# Designing a nanobody against a Streptomyces YlxR family protein

The target is a YlxR family protein from Streptomyces, or possibly one domain of it.

Target sequence: MSGRTRVQACPERTCIGCRQRSARDDLLRAVVIEGRCVPDPRGTLPGRGAYVHPVPACYELAVRRRAFPRAYRTQGPLDTGELARLIGRAEAQETHQT

Starting nanobody: QVQLVESGGGLVQAGGSLRLSCAASGRTSGIKNTGWFRQAPGKEREFVAVVNLLFDLTDYAHSVKGRFTISRDNAKNTVYLQMNSLKPEDTAVYYCAVSHGLMSDGRWDYWGQGTQVTVSS

Predicted complex (target, then binder):
């Protein structure tokens, strides 16, 4: 076992849509601000974060399963439209470049 | 393995402008973020600007907002920092860095060598 190097691994988080664990760096963080689910790709916004793969399938699963209110432990209505728009924009860019 | 080369630094009078370039080469596929950082003598390296290439979002340090603009040319694998209304406080070595992660919160995989910017009063 000589020569083993300890490498600081990227933390893992669970995608709230598909429920698979992924490296945090592959997931989009979002927090709740005044009833809005706000994307936080810089990780600078305070509060409990939820993480989701930035693809429509995972977003739609999270919505269908009511995963956003559960992840934030809130009972009020949540507006996830900002998150949906970013995910749609990212998909359009990948499709256009493919 | 990604190599980053900054260019465009120099000496400029206060109020002047410079445009920095960060040219990326090597295994550049999958880069999600390109950022600019700076370090003045005796100070810690600080964030200046970032472009998230997947979401096409930009952000800036408060101290440079309104004066600096980050932009990109994907055909050349190059990101630019247009610096206007330069102040002596902007004097530093400027570095670019890239990240393969979606988050741009401090995990920067590769760094350039830096280019000196000196703003004289």

The site combines helical target residues (R24, D25, D26, L86, R89, A90, Q93), strand residues L28 and R29, and loop residues including L27, P41, R42 and P54. Numbering is sequential along each chain and follows no antibody scheme. All structures and outcomes here are model predictions, untested by experiment.

Every mutation is in the nanobody. Each design is built from and compared with the current lead, initially the starting sequence.

## 1. S104→R/R107→T

This CDR3 pair ranks lower, and the model cannot place it reliably. In the lead, S104 shares a backbone hydrogen bond with target P41, while R107 forms a salt bridge with target D25. Losing that bridge or adding arginine near the target's own arginines could be responsible.

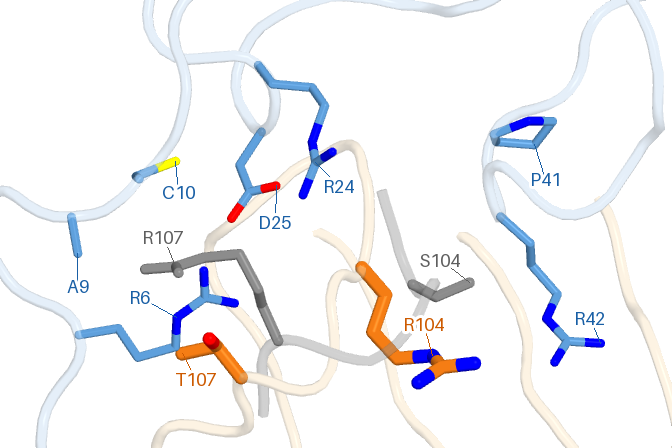
S104→R/R107→T near target R24, D25, P41 and R42, with old side chains gray, new ones orange and target residues blue. Throughout, dashed lines are the polar contacts of just the one model drawn; the text goes by what most predictions agree on, which may be fewer bonds.

## 2. L57→W

Tryptophan at this CDR2 position is predicted to be harmful. L57 rests against target P41 and L86, whereas the mutant has no dependable binding geometry. The larger ring may not fit among its present neighbors.

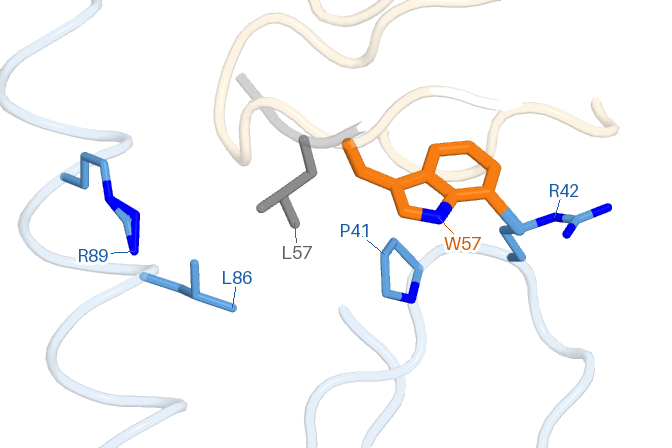
L57→W with target P41, R42, L86 and R89.

## 3. G101→S

This CDR3 mutation is expected to enhance affinity. Glycine only grazes target D25, but serine lies against it and forms a hydrogen bond, as suits a small hydroxyl beside a carboxylate. The design becomes the current lead.

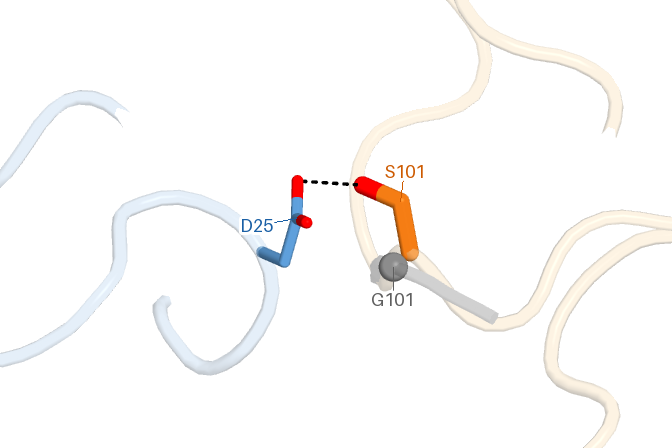
G101→S beside target D25.

## 4. N52→Y/L57→F

The pair scores far below the lead and finds no reliable placement. N52 only brushes target P41, and L57 contacts P41 and L86. Two added rings may overcrowd CDR2, though their effects cannot be separated.

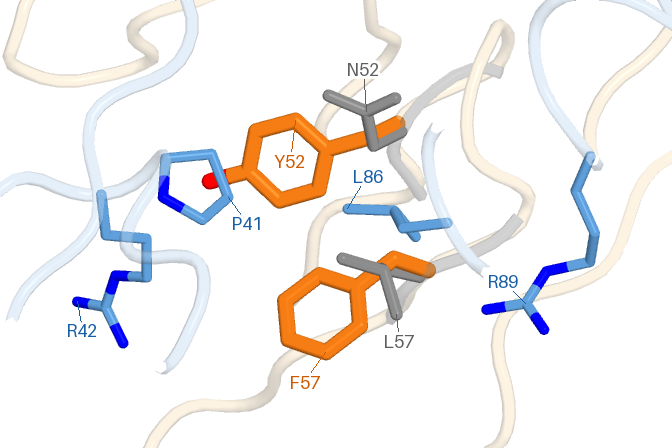
N52→Y/L57→F with target P41, R42, L86 and R89.

## 5. L54→V/D105→Y

This design is more likely to bind, by the model, and takes the lead. Y105 gives up aspartate's salt bridge with target R24 but spreads across R24, D25, R29 and P41 through G43, hydrogen bonding to the L27 and R29 backbone. V54 touches target A90 more lightly than leucine did.

Nearby, nanobody M103 gains a backbone hydrogen bond to target D25, while S101 loses its bond there. Tyrosine's broad coverage may explain the gain, but neither mutation is tested alone.

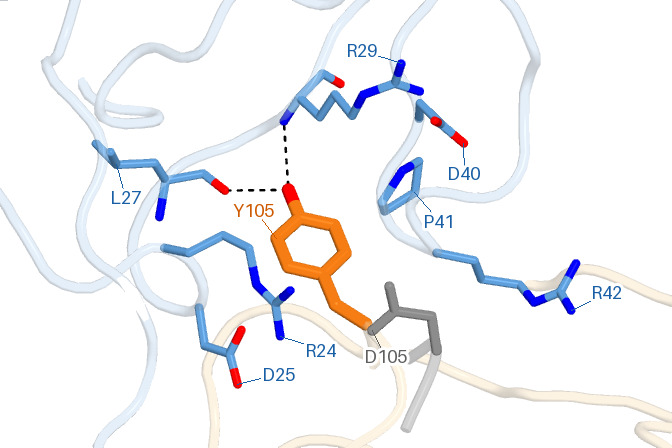
D105→Y among target R24, D25, L27, R29, P41 and R42.

## 6. L57→W/M103→R

These mutations are expected to reduce affinity sharply, and the complex becomes uncertain. M103 sits against target D25, L28, P41 and P54, a largely nonpolar patch that may not accommodate a charge. The design also repeats the tryptophan that ranked lower in design 2.

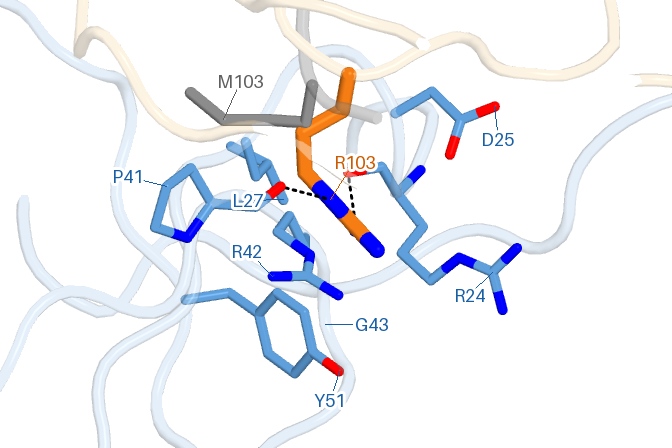
M103→R with target R24, D25, L27 and P41.

## 7. F55→L/L57→W

This CDR2 pair ranks higher and is carried forward. L55 trades phenylalanine's contacts with target P54 and A90 for P41, keeping L86 and the backbone hydrogen bond to R89. W57 covers target P41, R42 and L86, where leucine in the preceding lead reached only L86.

Since tryptophan fared poorly alongside F55, the smaller leucine plausibly makes room for it.

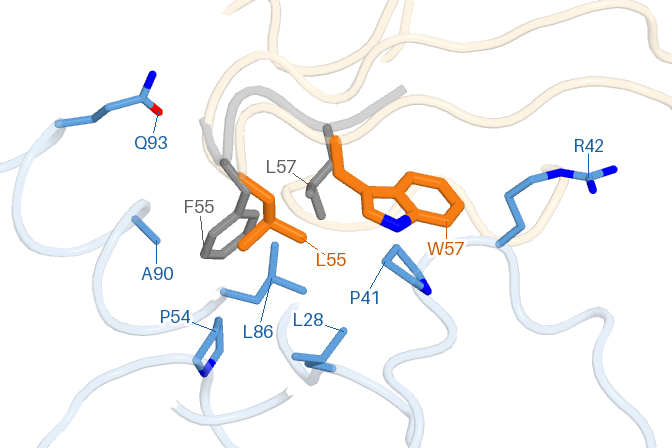
F55→L/L57→W with target L28, P41, R42, P54 and L86.

## 8. W57→T/M103→R

The model finds this design much less likely to bind and cannot settle on its position. Threonine is probably too short to replace tryptophan across target P41, R42 and L86. Arginine again replaces a methionine surrounded largely by nonpolar residues, now including target L27.

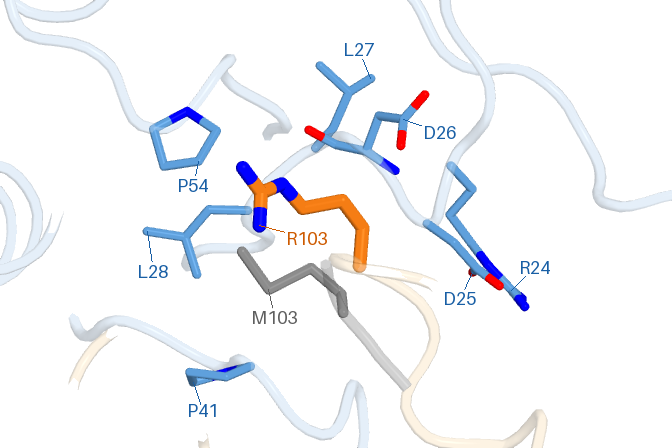
M103→R, overlaid on the lead's pose, with target D25, L27, L28, P41 and P54.

## 9. L55→F/S104→K

This combination ranks far lower, with no trustworthy complex. Replacing L55, which contacts target P41 and L86, recreates the possibly crowded F55 and W57 pairing. Lysine also brings length and charge where serine only skims target D25 and P41. Either could be costly.

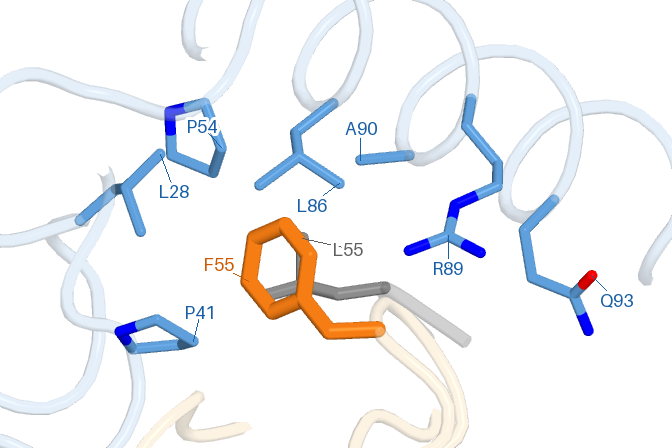
L55→F with target L28, P41, P54, L86 and R89.

## 10. D59→S/Y105→N

Together these are predicted to be very harmful, leaving the binding geometry unresolved. Serine cannot reproduce D59's salt bridge with target R42, and asparagine is unlikely to span the surface Y105 covers. The design may be losing two supports at once.

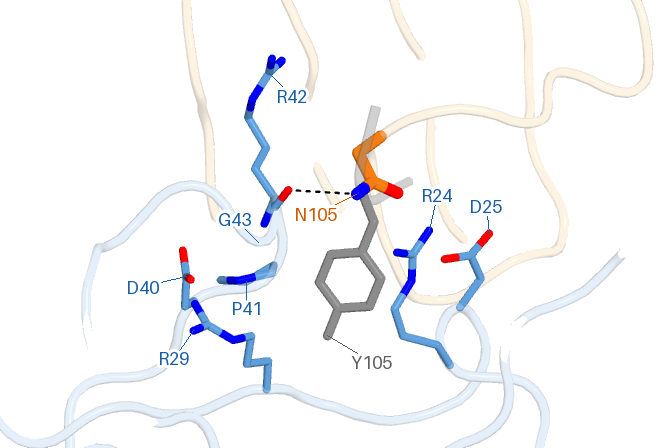
Y105→N with target R24, D25, R29, P41 and R42.

## 11. W57→L/Y105→P

The design scores far below the lead and cannot be positioned with confidence. It removes both aromatic rings that contact target P41 and R42. Proline also lacks tyrosine's hydrogen-bonding hydroxyl and may distort CDR3.

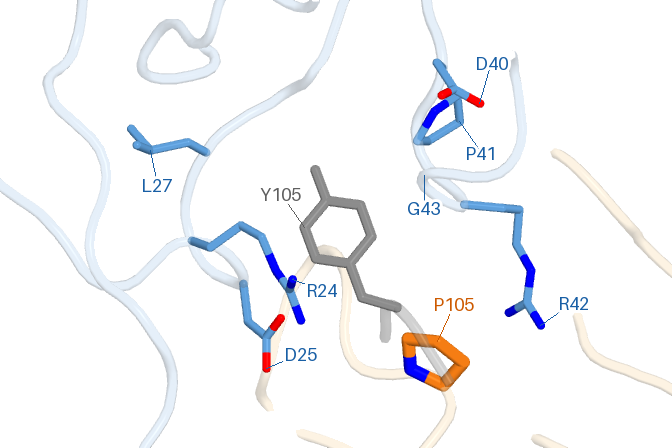
Y105→P with target R24, D25, L27, P41 and R42.

## 12. Y105→D/D109→N

This pair is expected to enhance affinity and becomes the current lead. D105 gives up tyrosine's broad coverage and restores the salt bridge with target R24. Nanobody S101 and L102 regain hydrogen bonds to target D25 as M103 loses its own, and L55 reaches target L28.

Position 109 makes no lasting target contact before or after, so contacts cannot explain any contribution it makes. Design 5 favored tyrosine, but its accompanying mutation and different CDR2 prevent a direct comparison.

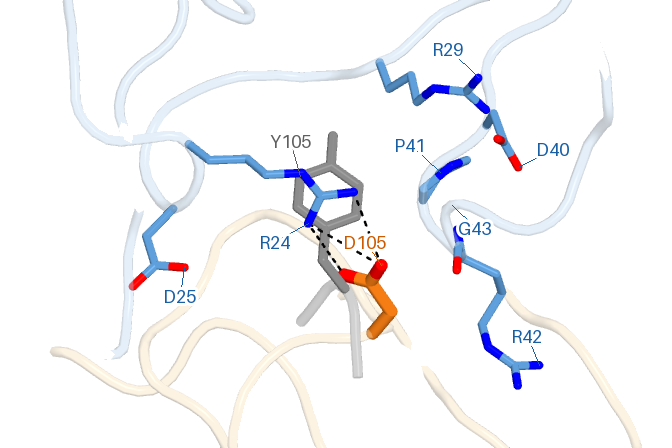
Y105→D with target R24, D25, R29, P41 and R42.

## 13. L53→I/L102→H

A large drop in affinity is predicted for this pair. Position 53 just grazes target Q93 either way. H102 keeps the backbone hydrogen bond to target D25 but loses leucine's contacts with L27 and L28, and nanobody L55 loses target P41. A polar ring probably suits this hydrophobic patch poorly, although I53 may contribute.

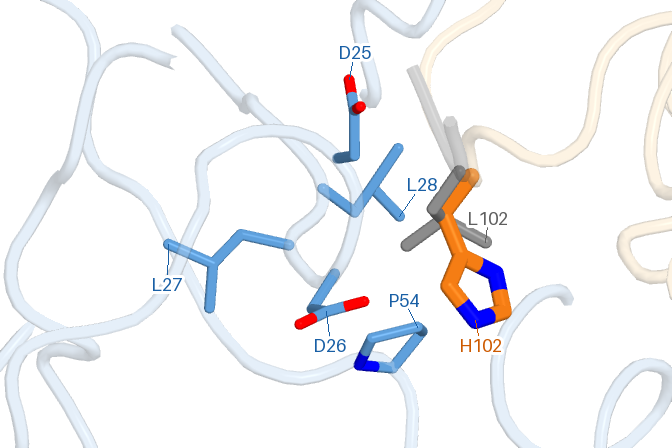
L102→H with target D25, D26, L27, L28 and P54.

## 14. V54→Y/W57→Q

This design ranks lower. Y54 adds contacts with target E94 and P54, including a hydrogen bond to the latter's backbone. However, Q57 retains only target L86, giving up P41 and R42, and nanobody L55 loses its hold on target L28 and R89. These losses appear to outweigh the additions.

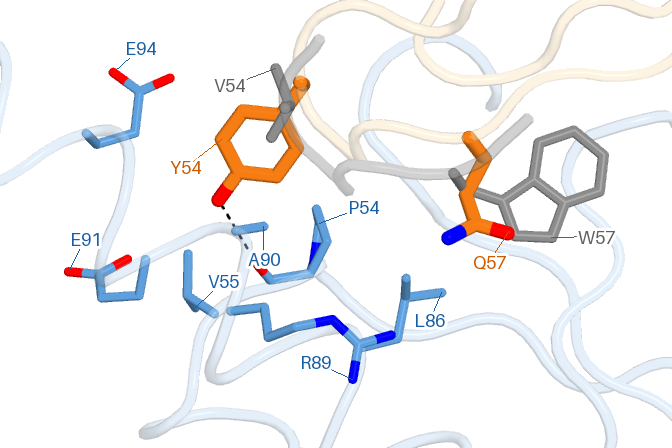
V54→Y/W57→Q with target P54, L86, R89, A90 and E94.

## 15. D105→K

Lysine here makes binding much less likely, by the model, which finds no convincing arrangement. D105 pairs with target R24 and lies against R42, so reversing its charge probably turns attraction into repulsion.

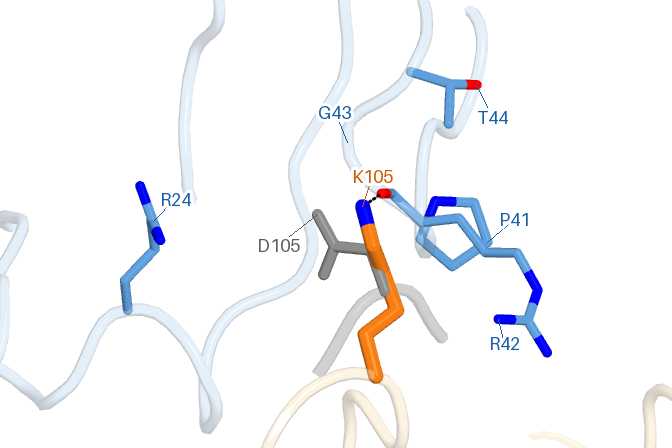
D105→K near target R24, P41, R42 and G43.

## 16. V54→R

This mutation is predicted to be harmless but brings no clear gain, so the lead stays. Arginine keeps valine's contact with target A90, hydrogen bonds to its backbone and forms a salt bridge with E94. Nanobody L55 meanwhile loses its backbone bond to target R89, which may offset these gains.

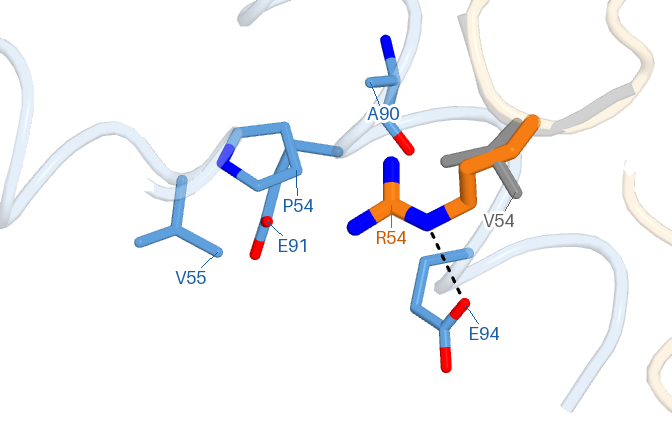
V54→R with target P54, A90 and E94.

## 17. S101→E/L102→T

The pair scores far below the lead, without a reliable complex. Glutamate replaces serine's hydrogen-bonding hydroxyl with a negative charge that may repel target D25. Threonine is probably too small and polar to match leucine against target L27, L28 and P54.

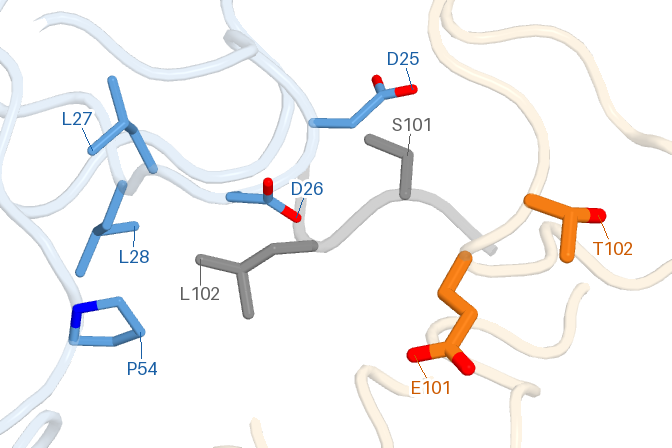
S101→E/L102→T, overlaid on the lead's pose, with target D25, D26, L27, L28 and P54.

## The resulting nanobody

Design 12 is the best overall, ranking far above the start with a confidently predicted interface. It carries L54→V/F55→L/L57→W/G101→S/D109→N, with position 105 back at its original aspartate.

Final sequence: QVQLVESGGGLVQAGGSLRLSCAASGRTSGIKNTGWFRQAPGKEREFVAVVNLVLDWTDYAHSVKGRFTISRDNAKNTVYLQMNSLKPEDTAVYYCAVSHSLMSDGRWNYWGQGTQVTVSS

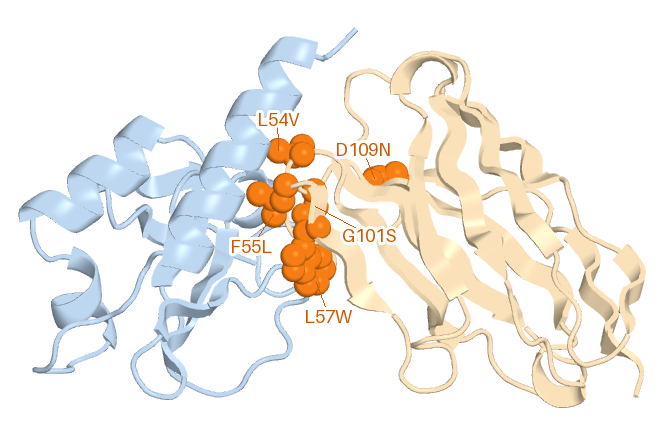
The final complex, with the target pale blue, the nanobody pale orange and side chains that differ from the start as orange spheres.

## What this target wants

In CDR3, the predictions favor a small hydrogen-bonding serine at 101 beside target D25, and nonpolar side chains at 102 and 103 against target L27, L28, P41 and P54. The backbones of nanobody L102 and S104 bond to target D25 and P41, respectively. Aspartate at 105 complements target R24, though tyrosine offers another workable arrangement.

In CDR2, they favor leucine at 55 together with tryptophan at 57, covering target P41 and L86. Nanobody D59 pairs with target R42, which also rests against framework F47. Position 54 is more permissive, accepting valine or arginine about equally.

The predictions argue against lysine at 105 and an aromatic residue at 57 while F55 remains. Designs with positive charge at 103 or 104, glutamate at 101, a polar residue at 102 or a smaller replacement for W57 also rank lower, though each of those changes appears only in combination with another.